Biochemist: The target is a blue (type 1) copper domain-containing protein from Bdellovibrionales.

Target sequence: MKYAILVCLMFSAHVQAGEHTVTQKDKKFSQTEIKIKVGDSISFKNDEKDVTHNVYSLGPTNEFELKSQAPGEVSKVEFKKPGTTDVECAIHTGMKLKVTVEK

Starting nanobody: QVQLQESGGGLVQAGGSLRLSCAASGSISDFLKQGWYRQAPGKEREFVAGIKRGGTIHYADSVKGRFTISRDNDTVYLQMNSLKPEDTAVYYCAAITFDSENPLKLRRYWGQGTQVTVSS

Predicted complex (target, then binder):
């Protein structure tokens, strides 16, 4: 009497937080809107040759300010709360990215 | 420099109302955002209500329908109706503007806070 022991390997699927890139060039964001999930991050890359940015969000959720961001710098921001926020530049009025963070 | 001063706090019975005011003084600039935060003992400071330059208004879910933010020039108000014991906190006025000496960055200002106590 032999039983074949079937060993089921259970793979735990780890849901990894998404990583996104938004660039700033010619005093513009690379896109006007982006949809991401709670826990995702956005890397803001200053792709200008000689222009400094200060990328910020006033919330009400996901408030941040990158402060002085020199050409070539990449700054990562994690978005921890669901909701919509506008991301702007303190130096260049009119630069705007709508970020929608979904559950 | 900008200075923010809250007024209108106090002790009130549950179901009652209070109106908070926040006066701004000093080197007044065009604020990017003005609003109210609160902090209960042992808890983190939390957003209550805000109004952005251009008039967009947001409320925390816990106060939506009960609280109303408004602005008259440099004075911001918070009308608090149907108060609950859970609304007991120190309420802080806040404002954000561009830094007058370094416009590459933002400057945040806080008032000193006003106590709101709601008894059951």
């Amino acid at each position: 009497m032999k039983y074949a022991i079937l060993v089921c390997l259970m793979f735990s699927a780890h849901v990894q937080a998404g990583e996104h890139t938004v660039t700033q060039k010619d005093k513009k964001f690379s896109q006007t809107e982006i949809k991401i999930k709670v826990g995702d991050s956005i890397s803001f890359k200053n792709d200008e040759k000689d222009v400094t940015h200060n990328v910020y969000s006033l919330g009400p959720t996901n408030e941040f300010e990158l402060k002085s961001q020199a050409p070539g710098e990449v700054s990562k921001v994690e978005f921890k709360k669901p909701g919509t926020t506008d991301v702007e530049c303190a130096i260049h009025t009119g630069m705007k990215l709508k970020v929608t963070v979904e559950k | 420099q900008v200075q923010l001063q809250e007024s209108g706090g106090g002790l009130v019975q549950a179901g009652g109302s209070l109106r908070l005011s926040c006066a701004a003084s000093g080197s007044i600039s065009d604020f990017l955002k003005q609003g109210w935060y609160r902090q209960a003992p042992g808890k983190e400071r939390e957003f209550v209500a805000g109004i952005k330059r251009g008039g967009t208004i947001h409320y925390a879910d816990s106060v939506k329908g009960r609280f109303t933010i408004s602005r008259d020039n440099d004075t911001v108000y918070l009308q608090m109706n149907s108060l609950k014991p859970e609304d007991t906190a120190v309420y802080y006025c806040a404002a954000i503007t561009f830094d007058s000496e370094n416009p590459l960055k933002l400057r945040r200002y806080w008032g000193q806070g006003t106590q709101v106590t709601v008894s059951s």

Structural biologist: Every structure, and every gain, loss or neutral effect, is a computational estimate rather than a measurement.

Biochemist: Numbering each chain sequentially, what does p.Leu104Phe/p.Leu106Tyr do in the binder's CDR3?

Structural biologist: It is predicted to destabilize the complex. In the parent, Leu104 contacts target Ile91 and Leu106 lies against target Tyr56 and Glu65, while their backbones hydrogen-bond to target Asn54 and Glu65, respectively. The mutant cannot be placed reliably. The larger rings may fit poorly, but neither replacement can be blamed individually.

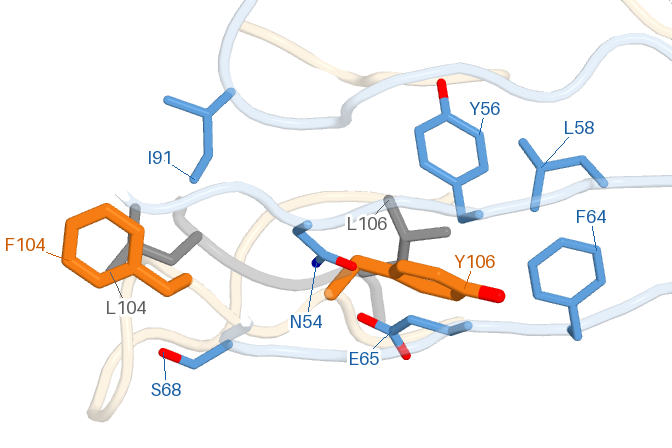
The p.Leu104Phe/p.Leu106Tyr replacements, with old side chains in gray, new ones in orange, and target residues including Asn54, Tyr56, Glu65 and Ile91 in blue. Throughout, dashed lines are the polar contacts of just the one model drawn; the text goes by what most predictions agree on, which may be fewer bonds.

Biochemist: What about p.Pro103Val, in the same loop?

Structural biologist: Predicted affinity is essentially unchanged, so the parent stays. Pro103 only grazes target Ala90, and valine finds no lasting contact. The proline ring seems to contribute little here.

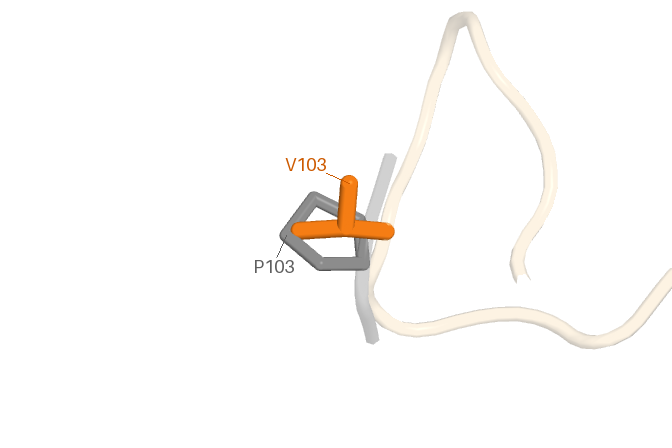
The p.Pro103Val site, with no target residue near enough to be drawn.

Biochemist: And p.Lys52Thr, in CDR2?

Structural biologist: That is expected to hurt, and it is dropped. Lys52 just reaches target Leu58 and Gly59, whereas with threonine the binding arrangement becomes uncertain. A short side chain may be unable to span the gap to the target.

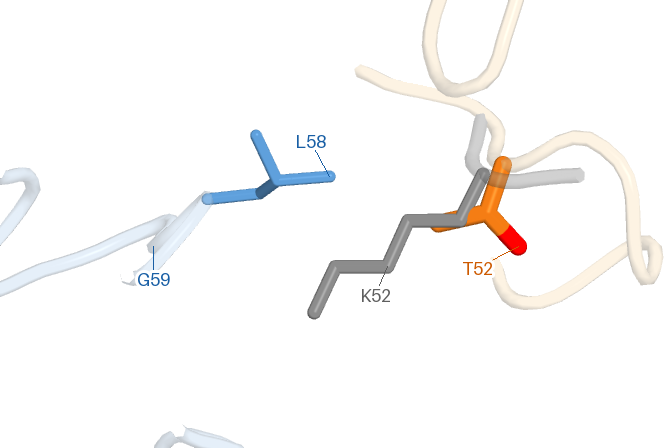
The p.Lys52Thr mutant laid onto the parent's pose, beside target Leu58 and Gly59.

Biochemist: How does p.Leu104Gly fare in CDR3?

Structural biologist: The modelled interface improves greatly, and this mutant becomes the parent. Glycine gives up leucine's contact with target Ile91 but keeps the backbone hydrogen bond to target Asn54, and binder Phe98 gains a contact with target Thr93. Glycine's backbone freedom may let the loop settle differently, although the contacts alone do not explain so large a gain.

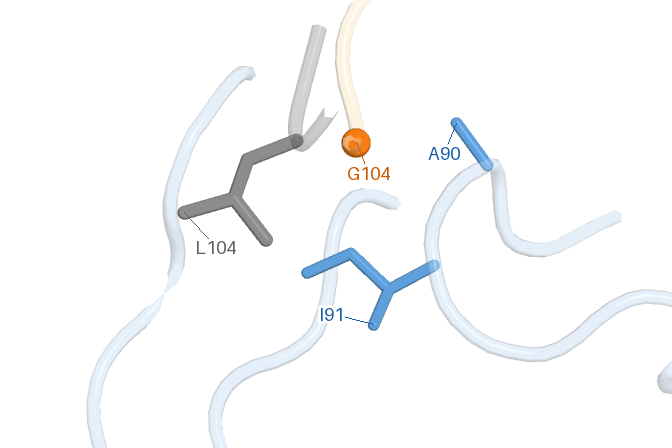
The p.Leu104Gly replacement near target Ala90 and Ile91.

Biochemist: What happens with p.Lys33Arg/p.Arg108Tyr, in CDR1 and CDR3?

Structural biologist: The pair is expected to reduce affinity and is not kept. Like lysine, Arg33 rests on target Leu58 and hydrogen-bonds to its backbone. It also forms a salt bridge with target Glu63, which gains a hydrogen bond from binder Tyr37. However, Tyr108 loses arginine's salt bridge to that glutamate and only skims target Leu58 and Glu65. That loss may outweigh the gains, but the two effects are not separated.

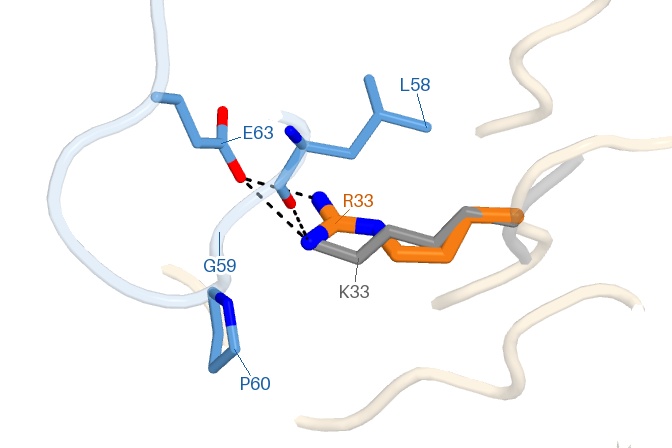
The p.Lys33Arg replacement with target Leu58, Gly59, Pro60 and Glu63.

Biochemist: And p.Lys33Ile by itself?

Structural biologist: It is predicted to destabilize the complex, so lysine stays. Isoleucine still touches target Leu58, but its side chain cannot hydrogen-bond to that residue's backbone. Binder Tyr37 again bonds to target Glu63, without making up the difference. This position appears to need a donor as well as a nonpolar surface.

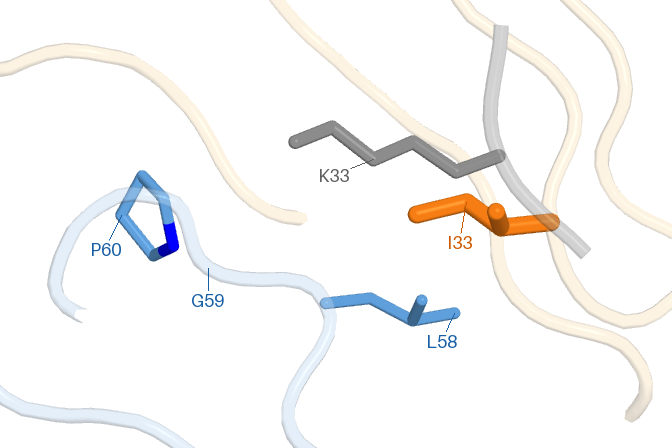
The p.Lys33Ile replacement beside target Leu58, Gly59 and Pro60.

Biochemist: What does p.Leu32Ile/p.Ile96Pro do, across CDR1 and CDR3?

Structural biologist: The modelled interface deteriorates, and the parent is retained. Leu32 only brushes target Tyr56 and Leu58, while Ile32 sits against Leu58, as does either residue at binder position 96. Binder Tyr37, Lys52 and Leu106 gain contacts with target Glu63, Asp86 and Ala90, respectively, but binder Lys33 loses its packing against target Leu58. Proline might strain the base of CDR3, though the contacts leave the cause open.

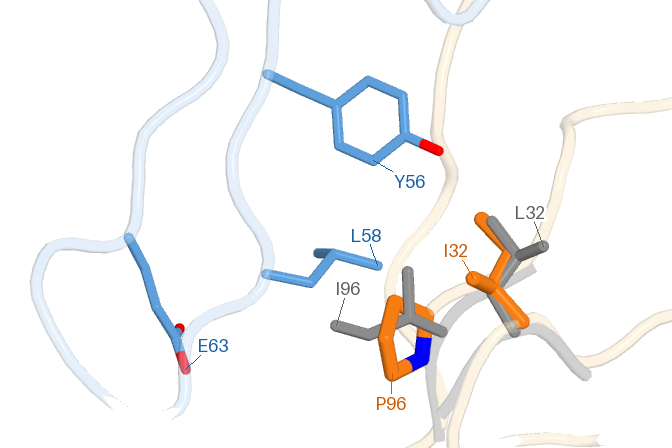
The p.Leu32Ile/p.Ile96Pro replacements with target Tyr56, Leu58 and Glu63.

Biochemist: What if the combination is p.Leu32Ile/p.Leu106His?

Structural biologist: That is expected to hurt badly and is discarded. In the parent, Leu32 is a marginal contact and Leu106 nestles against target Tyr56 and Glu65. The mutant has no dependable placement. A polar ring may suit the Leu106 site poorly, but Ile32 could also contribute.

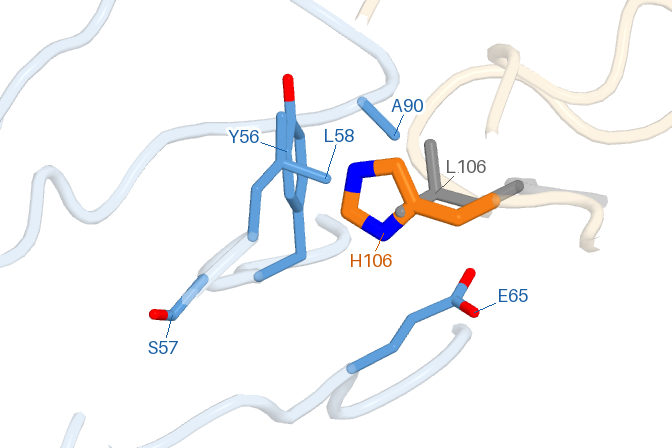
The p.Leu106His replacement laid onto the parent's pose, near target Tyr56, Leu58, Glu65 and Ala90.

Biochemist: And p.Leu32Asn alone?

Structural biologist: It is expected to reduce affinity sharply, so leucine remains. Although Leu32 touches target Tyr56 and Leu58 only lightly, no convincing complex emerges with asparagine. Leucine may support the shape of CDR1, or help keep water away from that hydrophobic patch.

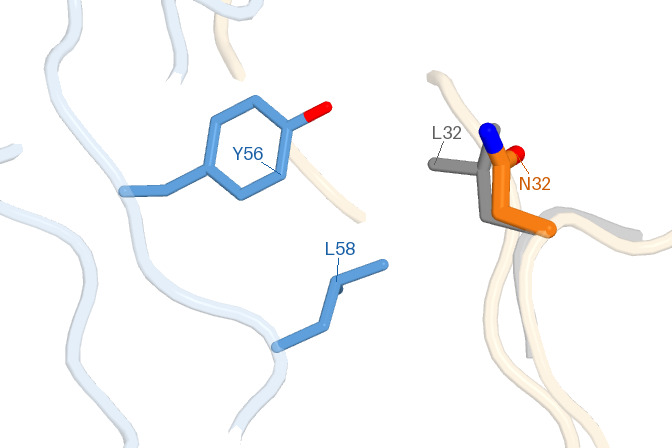
The p.Leu32Asn mutant superimposed on the parent's pose, with target Tyr56 and Leu58.

Biochemist: Back in CDR3, what comes of p.Gly104Asn?

Structural biologist: The modelled interface deteriorates markedly, and glycine stays. Asparagine keeps the backbone bond to target Asn54 and adds contact with target Ile91, while binder Phe98 loses target Thr93. This resembles the arrangement with leucine, suggesting that touching Ile91 is no benefit in itself.

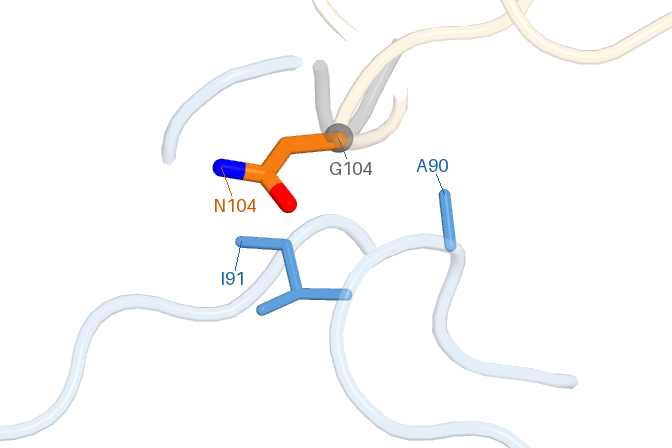
The p.Gly104Asn replacement near target Ala90 and Ile91.

Biochemist: How about p.Lys52Arg in CDR2?

Structural biologist: It is predicted to stabilize the complex and is carried forward. Lysine's hydrogen bond to the backbone of target Gly59 gives way to arginine lying against target Leu58. Binder Leu32 also closes onto Leu58, and target Glu63 gains a salt bridge from binder Lys33 and a hydrogen bond from binder Tyr37. Arginine's reach may seat this side of the nanobody better. Binder Phe98 loses target Thr93, so that contact seems dispensable.

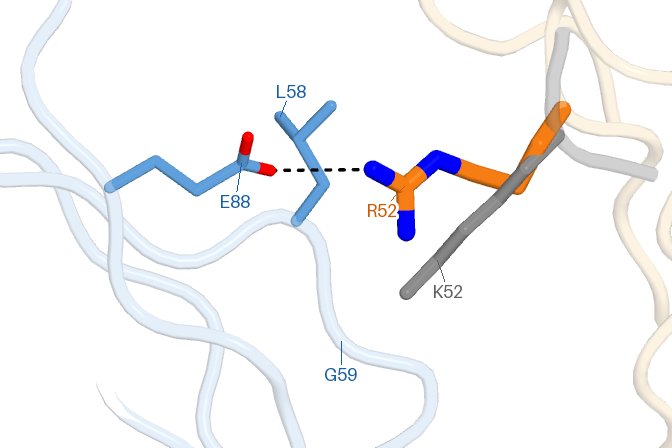
The p.Lys52Arg replacement with target Leu58, Gly59 and Glu88.

Biochemist: What is the effect of p.Gln34Ile/p.Ile96Thr, in CDR1 and CDR3?

Structural biologist: The pair is expected to help, and both enter the parent. Neither glutamine nor isoleucine at binder position 34 makes a persistent target contact, and Thr96 meets target Leu58 as isoleucine does. The contacts do not account for the gain or show which replacement supplies it.

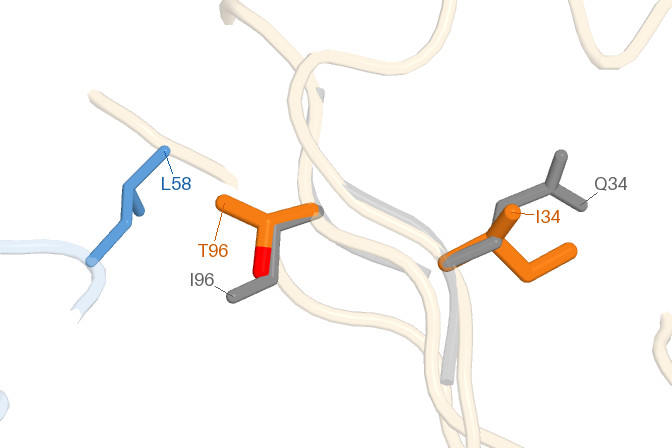
The p.Gln34Ile/p.Ile96Thr replacements with target Leu58.

Biochemist: What does p.Leu106Tyr do on its own?

Structural biologist: It is predicted to destabilize the complex severely and is set aside. Leu106 now fits among target Tyr56, Glu65 and Ala90, with its backbone bonded to Glu65. With tyrosine, the nanobody finds no well-defined position. This single replacement suggests that the site suits a branched aliphatic group better than a broad ring.

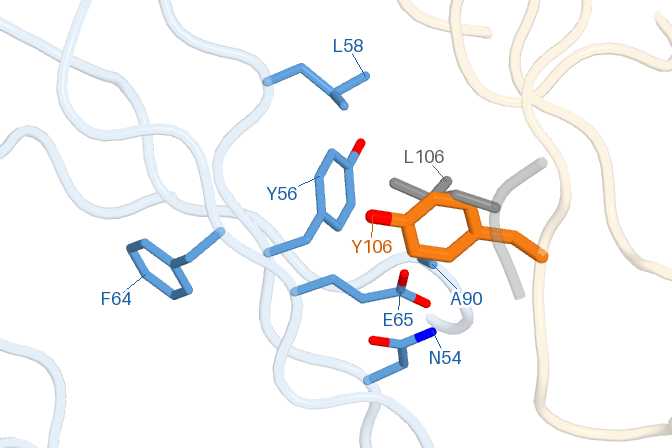
The p.Leu106Tyr replacement among target residues including Tyr56, Glu65 and Ala90.

Biochemist: And p.Phe98Tyr/p.Arg108Glu, both in CDR3?

Structural biologist: They are expected to reduce affinity greatly, so the parent stands. Tyr98 keeps phenylalanine's contact with target Ala90 and adds Ile91, but Glu108 loses the salt bridge to target Glu63. The nanobody shifts: its Leu32 meets target Tyr56, its Pro103 meets target Ile91, and its Gly104 bonds backbone to backbone with target Ser68, while its Leu106 leaves Ala90. Repulsion between the glutamates is plausible, although the paired change prevents a firm assignment.

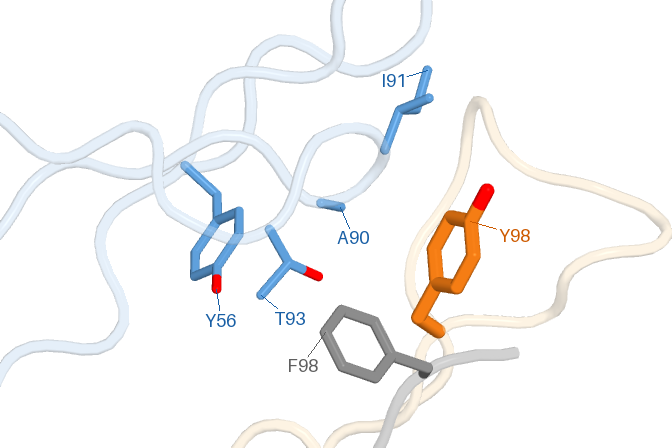
The p.Phe98Tyr replacement with target Tyr56, Ala90, Ile91 and Thr93.

Biochemist: How does p.His58Gln/p.Lys105His fare, in CDR2 and CDR3?

Structural biologist: It is expected to enhance affinity, and this mutant becomes the parent. Binder Gln58 preserves histidine's packing against target Pro60 and adds a hydrogen bond to the backbone of target Gly59. Where Lys105 only skirts target Asn54, Glu65 and Ser68, His105 leans on target Lys67 and hydrogen-bonds to Ser68. Each combines packing with a polar contact, so either or both may be responsible.

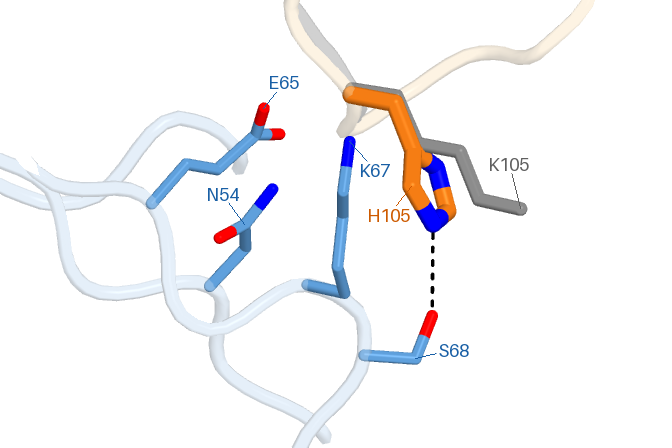
The p.Lys105His replacement with target Asn54, Glu65, Lys67 and Ser68.

Biochemist: What about p.Gly104Trp, next door in CDR3?

Structural biologist: It is predicted to be about neutral, and glycine is kept. Tryptophan retains the backbone bond to target Asn54 and spreads over target Thr52 and Ile91, while binder His105 gains a bond to the backbone of target Ser68. Small size therefore cannot be the whole story at position 104. The extra contacts may offset the loss of glycine's flexibility.

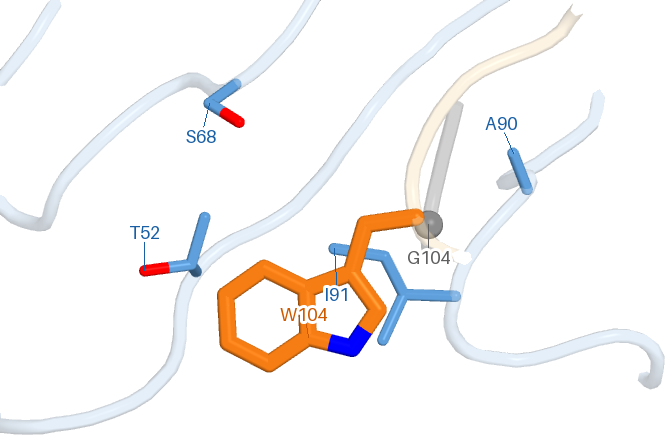
The p.Gly104Trp replacement with target Thr52, Ser68, Ala90 and Ile91.

Biochemist: And p.Leu106Gln?

Structural biologist: The modelled interface deteriorates steeply, so leucine stays. Its fit against target Tyr56, Glu65 and Ala90 gives way to a complex too uncertain to interpret. Glutamine is close to leucine in size but polar, which suggests that hydrophobicity matters here along with shape.

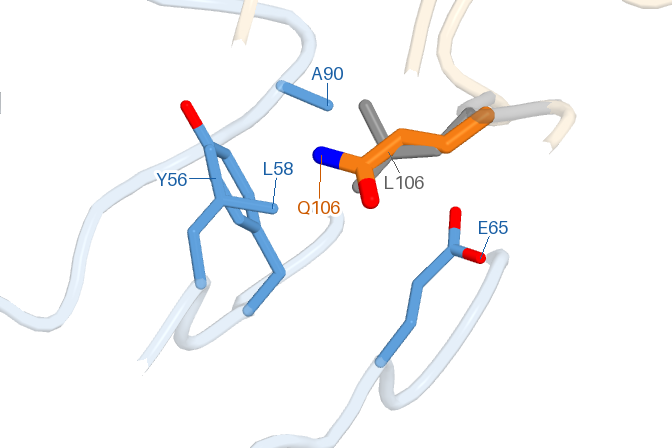
The p.Leu106Gln replacement with target Tyr56, Leu58, Glu65 and Ala90.

Biochemist: What does p.Arg52Asn do in CDR2?

Structural biologist: It is expected to hurt a great deal and is not adopted. In this parent, Arg52 lies along target Leu58 and forms a salt bridge with target Glu88. Asparagine holds neither contact. Like threonine, it probably lacks the necessary length and positive charge.

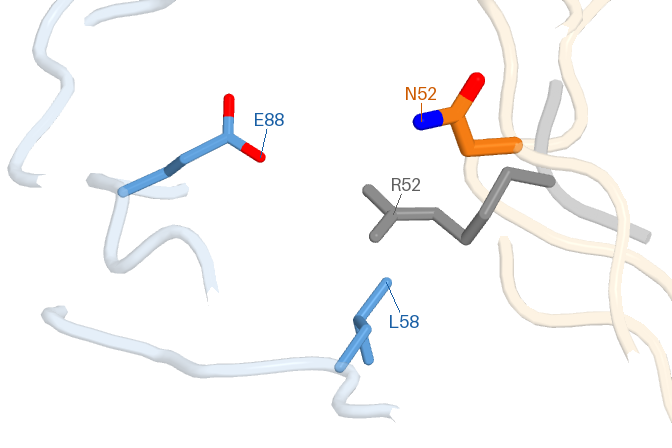
The p.Arg52Asn replacement with target Leu58 and Glu88.

Biochemist: Which design comes out best overall?

Structural biologist: The one carrying p.Gln34Ile/p.Lys52Arg/p.His58Gln/p.Ile96Thr/p.Leu104Gly/p.Lys105His. Its interface is modelled with confidence and is predicted to be far better than that of the starting nanobody.

Final sequence: QVQLQESGGGLVQAGGSLRLSCAASGSISDFLKIGWYRQAPGKEREFVAGIRRGGTIQYADSVKGRFTISRDNDTVYLQMNSLKPEDTAVYYCAATTFDSENPGHLRRYWGQGTQVTVSS

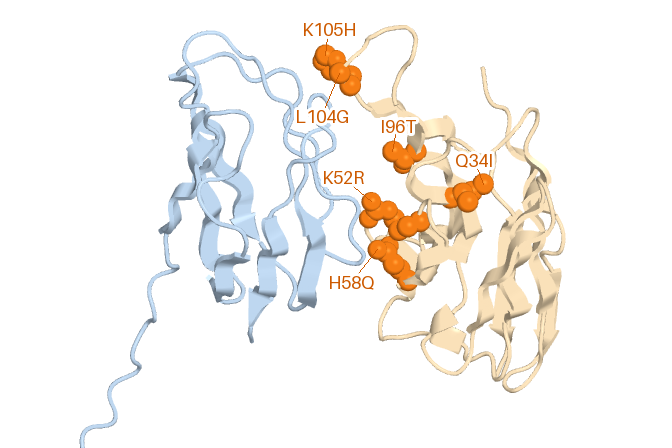
The whole final complex, with the target in pale blue, the binder in pale orange, and side chains that differ from the start as orange spheres.

Biochemist: So what does this target want from a binder?

Structural biologist: The predictions favor nonpolar packing against the target's loops around Tyr56, Leu58 and Ala90, supplied by binder Leu106, Leu32 and Phe98, with Thr96 alongside. They also favor long, positive side chains facing the target's glutamates: binder Lys33 and Arg108 at Glu63, and Arg52 at Glu88. In the binder's framework, Tyr37 hydrogen-bonds to target Glu63 and Phe47 covers target Pro60.

Binder Gln58 and His105, favored as a pair, add hydrogen bonds, while the backbone at positions 104 and 106 holds target Asn54 and Glu65. Glycine is preferred at 104 over leucine or asparagine, although tryptophan does about as well.

The predictions argue against aromatic or polar replacements for binder Leu106, asparagine at 32, short neutral side chains at 52, and losing the donor at 33. Removing the positive charge at 108 or placing proline at 96 also looks unfavorable, though that evidence comes only from paired replacements.